# Mutations in a minibinder against an isochorismatase-like protein

The target was an isochorismatase-like domain-containing protein from leotiomyceta.

Target sequence: MASFATSNTALILLDIQKGIMMGNFPDKTPAYISQASKLLEAVRSANKSSNKPPITIVHVKVAFRAGRPELNPTSNMGERLKNVPANVFVEGDQSVALFDELTIPPKADGADSGQDEVFVTKRRVSALSGTDLATILRGRGVGHLVLCGVATAGAVLSTVREAADLDYKLTVLKDLCLDKDEDVHKLLIEKVFPMQAEVLETDDWVARGFA

Starting binder: MSEEERRKEKFEALEKTYKESQEAVRKLKEAVEEAERAGASEEEIKELRRLVSEVEDYLLMLIAIAVMPDVFPYIT

All structures and binding outcomes here were predicted computationally, and none was measured.

## 1. T17I

T17I left predicted affinity essentially unchanged, and the starting design remained the incumbent. At this position in the binder's first helix, neither threonine nor isoleucine made a consistent contact with the target.

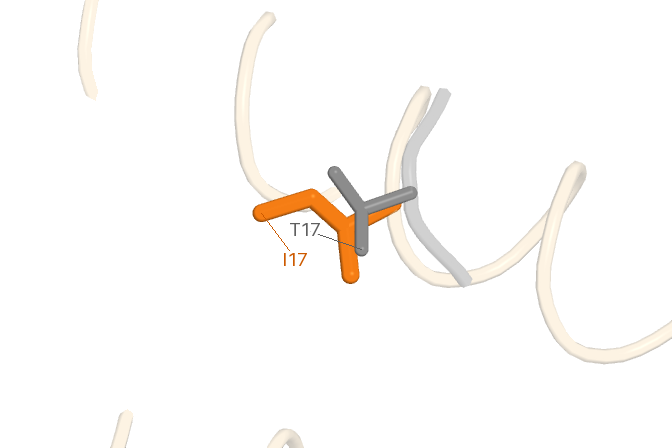
T17I, with the old side chain in gray and the new one in orange; target residues, blue in the close-ups, are too distant to appear here. In every panel, a dashed line is a polar contact in that particular model; the text counts only contacts that most of the models share.

## 2. F11E/E15H

The modelled interaction got weaker with F11E/E15H, and both first-helix mutations were discarded. Binder F11 had rested against target loop residues N83, V84 and P85, whereas glutamate only grazed target K82. Histidine lost the hydrogen bond from binder E15 to the backbone of target A86. Either loosening of the hold on this loop could have been responsible.

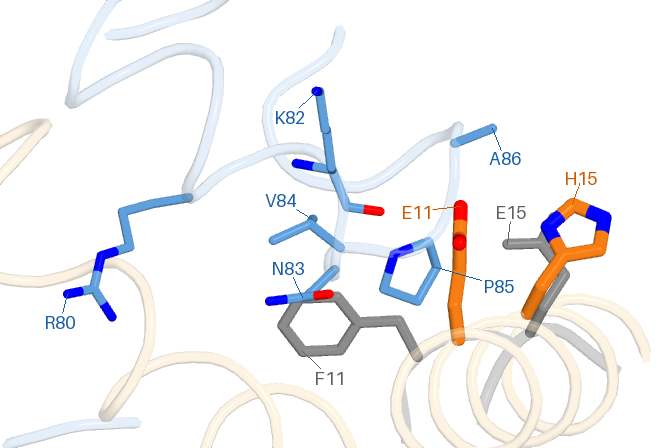
F11E/E15H beside target residues K82 to A86.

## 3. L28M/V67I

L28M/V67I was expected to enhance affinity and became the incumbent. Binder position 28 stayed clear of the target. In the second helix, the larger I67 kept valine's contacts with target V84 and P85 and also reached V88. Fuller hydrophobic packing was a plausible explanation, although neither mutation was tested alone.

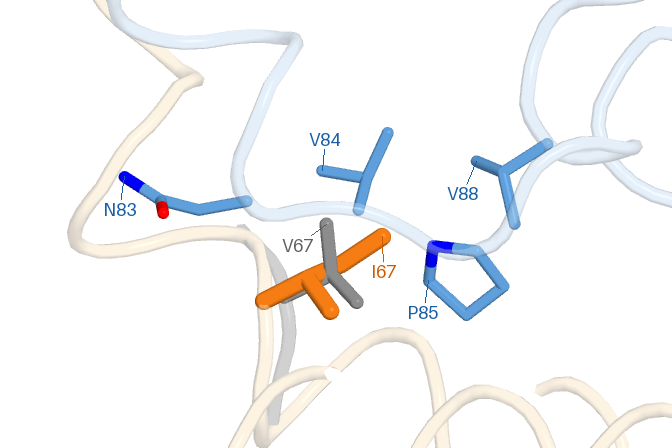
V67I with target N83, V84, P85 and V88.

## 4. E15D/D57F

With E15D/D57F, the modelled interaction got much weaker, so the incumbent stood. Binder D15 preserved glutamate's contacts with target P85 and A86. On the second helix, F57 still touched target M22 but lost aspartate's salt bridge to K18 and hydrogen bond to Q94. An aromatic ring can replace neither, making D57F the likelier cause, though the pair could not establish this.

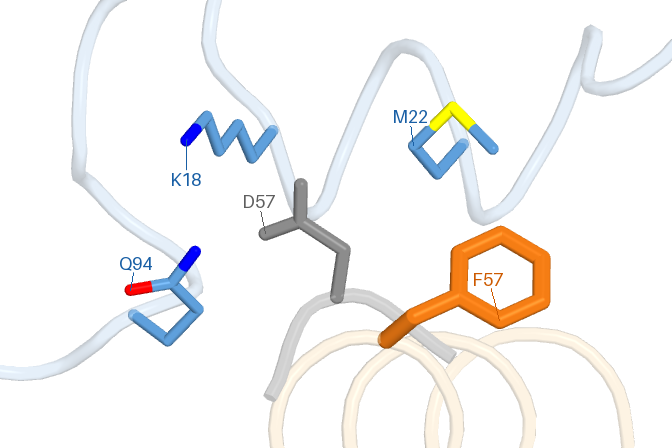
D57F with target K18, M22 and Q94.

## 5. L60W

L60W was expected to reduce affinity sharply and was dropped. Binder L60, on the second helix, had nestled among target K18, G19, Q94 and S95. Tryptophan reached V88 but gave up K18 and Q94, while binder A64 and I65 lost contact with target G19 and G23, respectively. The bulky ring probably disturbed the seating of the helix.

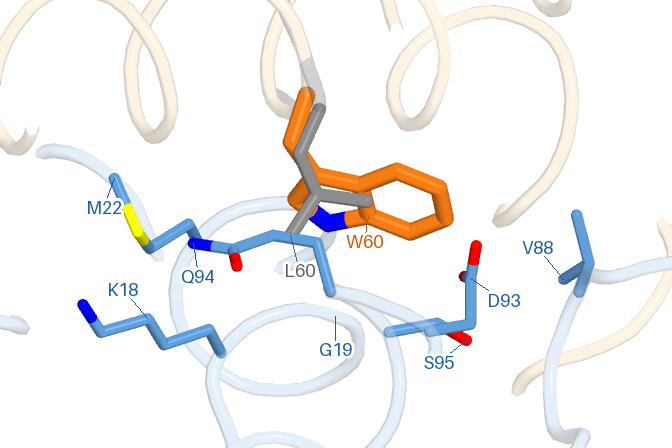
L60W among target K18, G19, V88, Q94 and S95.

## 6. I63V

Predicted binding held steady with I63V, which was not adopted. Both side chains at this second-helix position only brushed target P85, so removing a methyl group apparently cost little.

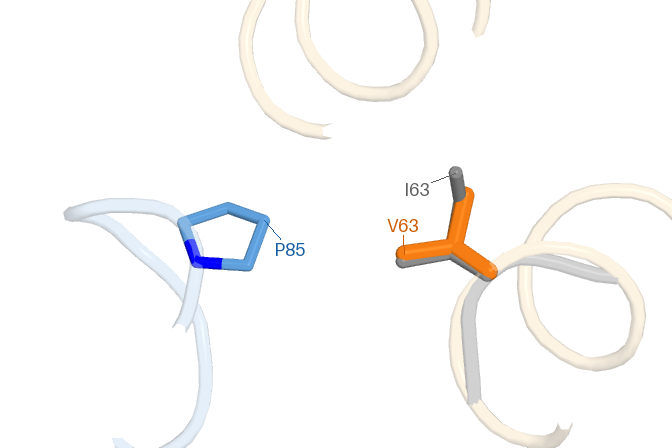
I63V near target P85.

## 7. Q22S/I65T

Q22S/I65T made no appreciable difference to predicted affinity, and the incumbent was retained. The short serine lost the hydrogen bonds from binder Q22 to target N87 and D93. Threonine only skimmed target M22 and G23, where binder I65 had lain against G23. These contacts appeared dispensable, although a new one between binder M61 and target P26 may have compensated.

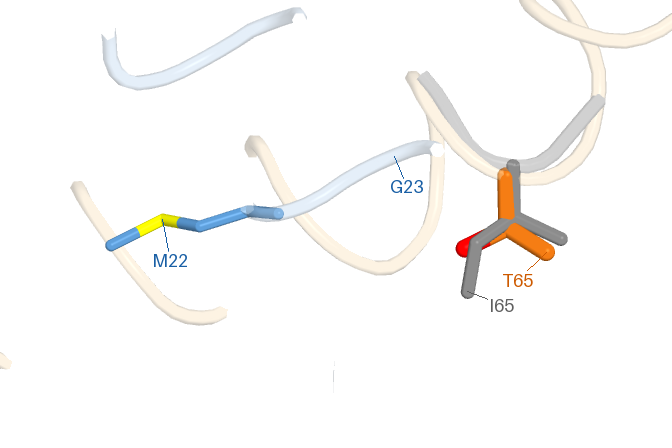
I65T beside target M22 and G23.

## 8. L60V

The modelled interaction got far weaker with L60V, which was set aside. Valine kept contact with target Q94 and S95 but fell short of K18 and G19. Together with the tryptophan variant, this suggested that the site required leucine's reach and shape, and that hydrophobicity alone was insufficient.

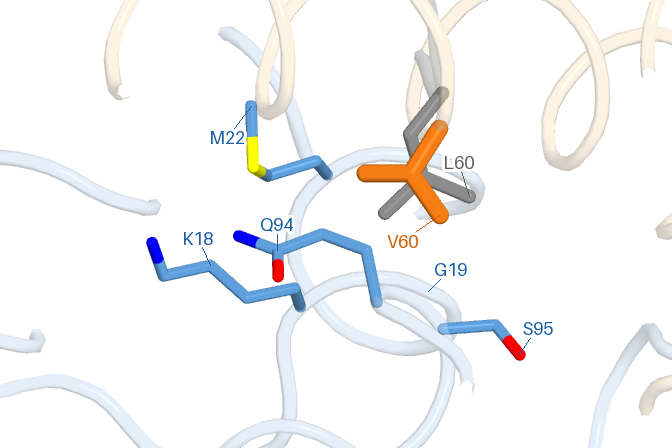
L60V with target K18, G19, M22, Q94 and S95.

## 9. A64M

A64M made the modelled interaction stronger and was carried forward alongside L28M/V67I. Alanine, on the binder's second helix, had touched only target G19. Methionine kept that contact and extended to target V88 and F89. Its flexible, nonpolar chain probably filled spare room, outweighing the contacts lost between binder L60 and target G19 and between binder I67 and target V88.

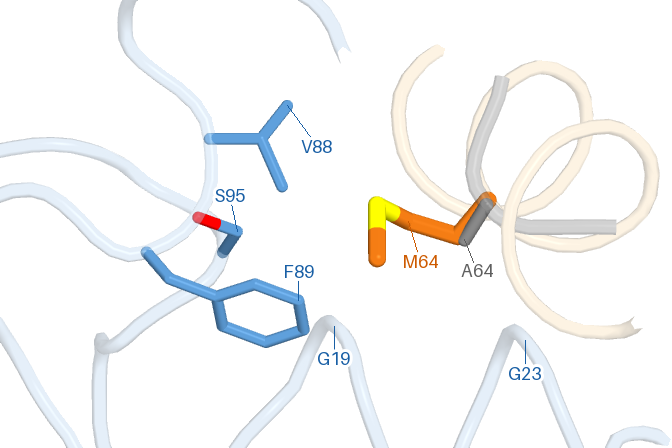
A64M among target G19, G23, V88, F89 and S95.

## 10. T76S

T76S was predicted to be neutral and was not kept. At the binder's C-terminus, serine preserved the hydrogen bonds to target D15 and the V150 backbone, the backbone-to-backbone bonds with A151 and A155, and contact with I20. Threonine's methyl group thus seemed unnecessary.

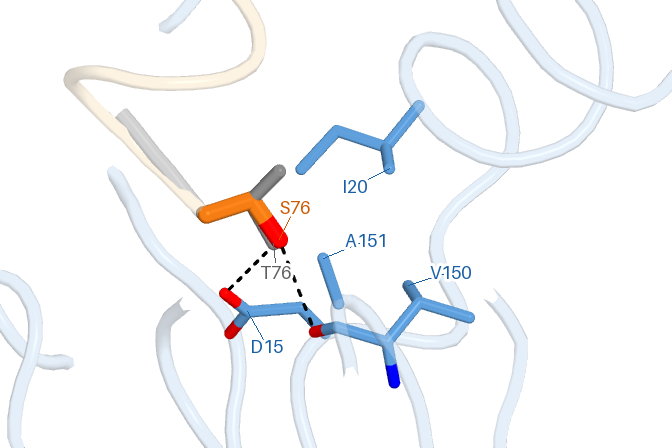
T76S with target D15, I20, V150 and A151.

## 11. E15Q/F72L

A reduction in affinity was expected for E15Q/F72L, leaving the incumbent in place. Binder Q15 maintained the contacts with target P85 and A86 but carried no charge. Late in the second helix, L72 still met target N24, A151 and K180 but lost phenylalanine's contact with F25. The missing aromatic packing may have mattered, but its effect could not be separated from the charge change.

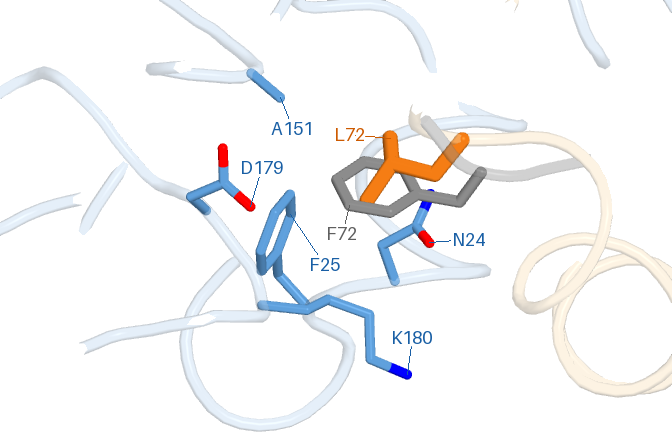
F72L with target N24, F25, A151, D179 and K180.

## 12. F11K

The modelled interaction was about as strong with F11K, and the incumbent stayed. Lysine lay along target N83 and V84, as phenylalanine had, and added a hydrogen bond to the K82 backbone. Its long aliphatic stem apparently stood in for the ring, which the shorter glutamate had not done in variant 2.

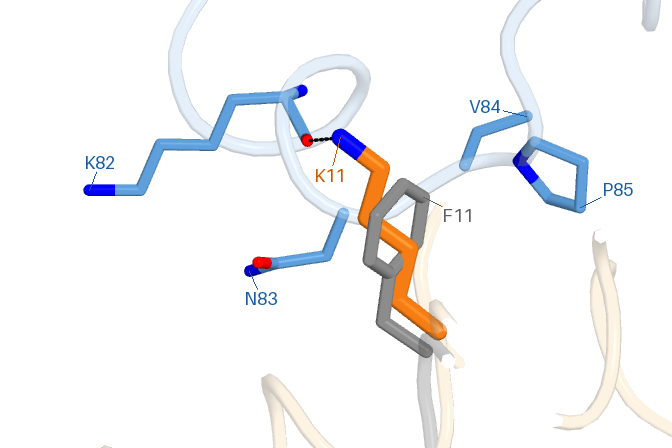
F11K alongside target residues K82 to P85.

## 13. L14E

L14E had little effect on expected affinity and was not retained. Leucine, on the binder's first helix, had leaned against target P85, while glutamate made only glancing contact with N83 and P85. That hydrophobic contact seemed to contribute little.

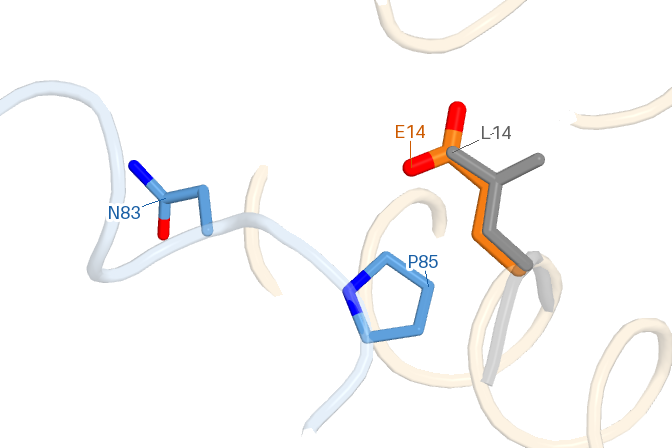
L14E near target N83 and P85.

## 14. E56Q

With E56Q, predicted affinity stayed level, and the incumbent was unchanged. Both residues at this second-helix position touched target Q94. The new amide added a hydrogen bond to it without evident benefit, perhaps because water competed for the same groups.

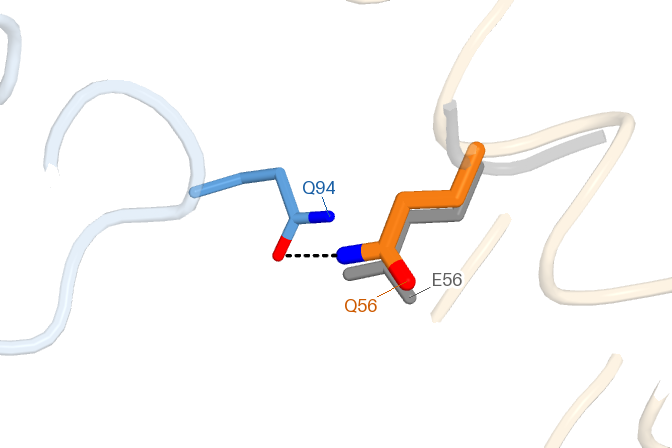
E56Q beside target Q94.

## 15. E15D

On its own, E15D was expected to enhance affinity, and it joined the incumbent. The shorter acid retained the contact with target P85 and the hydrogen bond to the A86 backbone. Binder F11 regained contact with P85, but other contacts were lost, so the gain had no clear structural explanation. The result further implicated D57F in variant 4, although that variant lacked A64M.

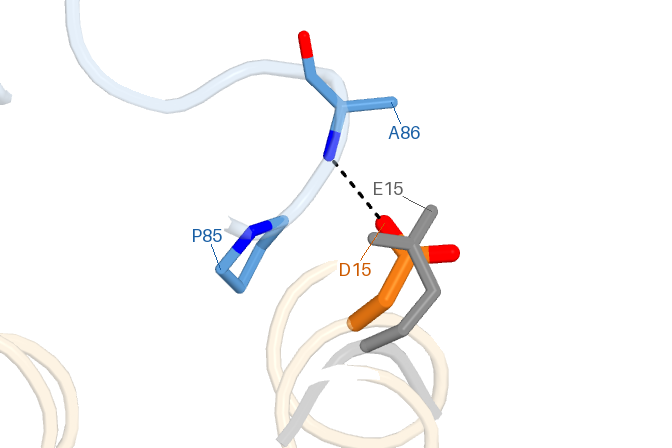
E15D with target P85 and A86.

## What the predictions favor

The best design combined E15D, L28M, A64M and V67I. Its modelled interaction was much stronger than that of the starting binder, and its interface was predicted with confidence.

Final binder: MSEEERRKEKFEALDKTYKESQEAVRKMKEAVEEAERAGASEEEIKELRRLVSEVEDYLLMLIMIAIMPDVFPYIT

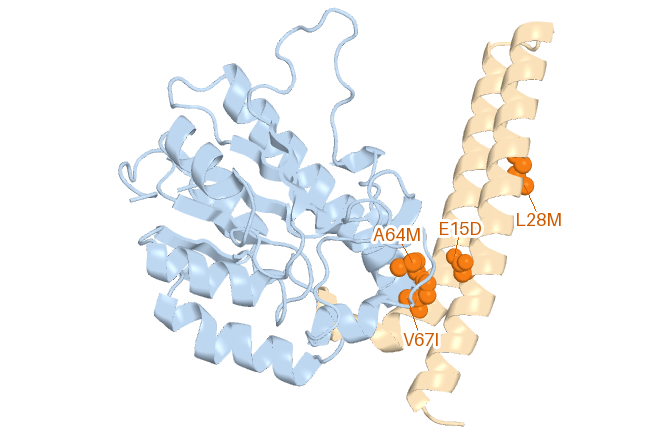
The final complex, with the target in pale blue, the binder in pale orange and the side chains that differ from the start as orange spheres.

The predictions favored closely fitted nonpolar side chains on the binder's second helix: leucine at 60 between target K18/G19 and Q94/S95, and methionine at 64 reaching target V88 and F89. Isoleucine at 67, aspartate at 57 facing target K18 and Q94, and phenylalanine at 72 against target F25 also appeared preferable, on evidence from paired mutations only.

Along the target's N83–A86 loop, the models favored aspartate at binder position 15 and accepted phenylalanine or lysine at 11. Threonine or serine served at the hydrogen-bonded C-terminus. Binder Y18, M68, Y74 and I75 also lay in the interface but were never varied, while positions 14, 17, 22, 56, 63 and 65 tolerated the substitutions tried.

The predictions argued most clearly against enlarging or shortening L60 and, less directly, against giving up the salt bridge to target K18 or loosening the hold on the target loop at binder positions 11 and 15 together.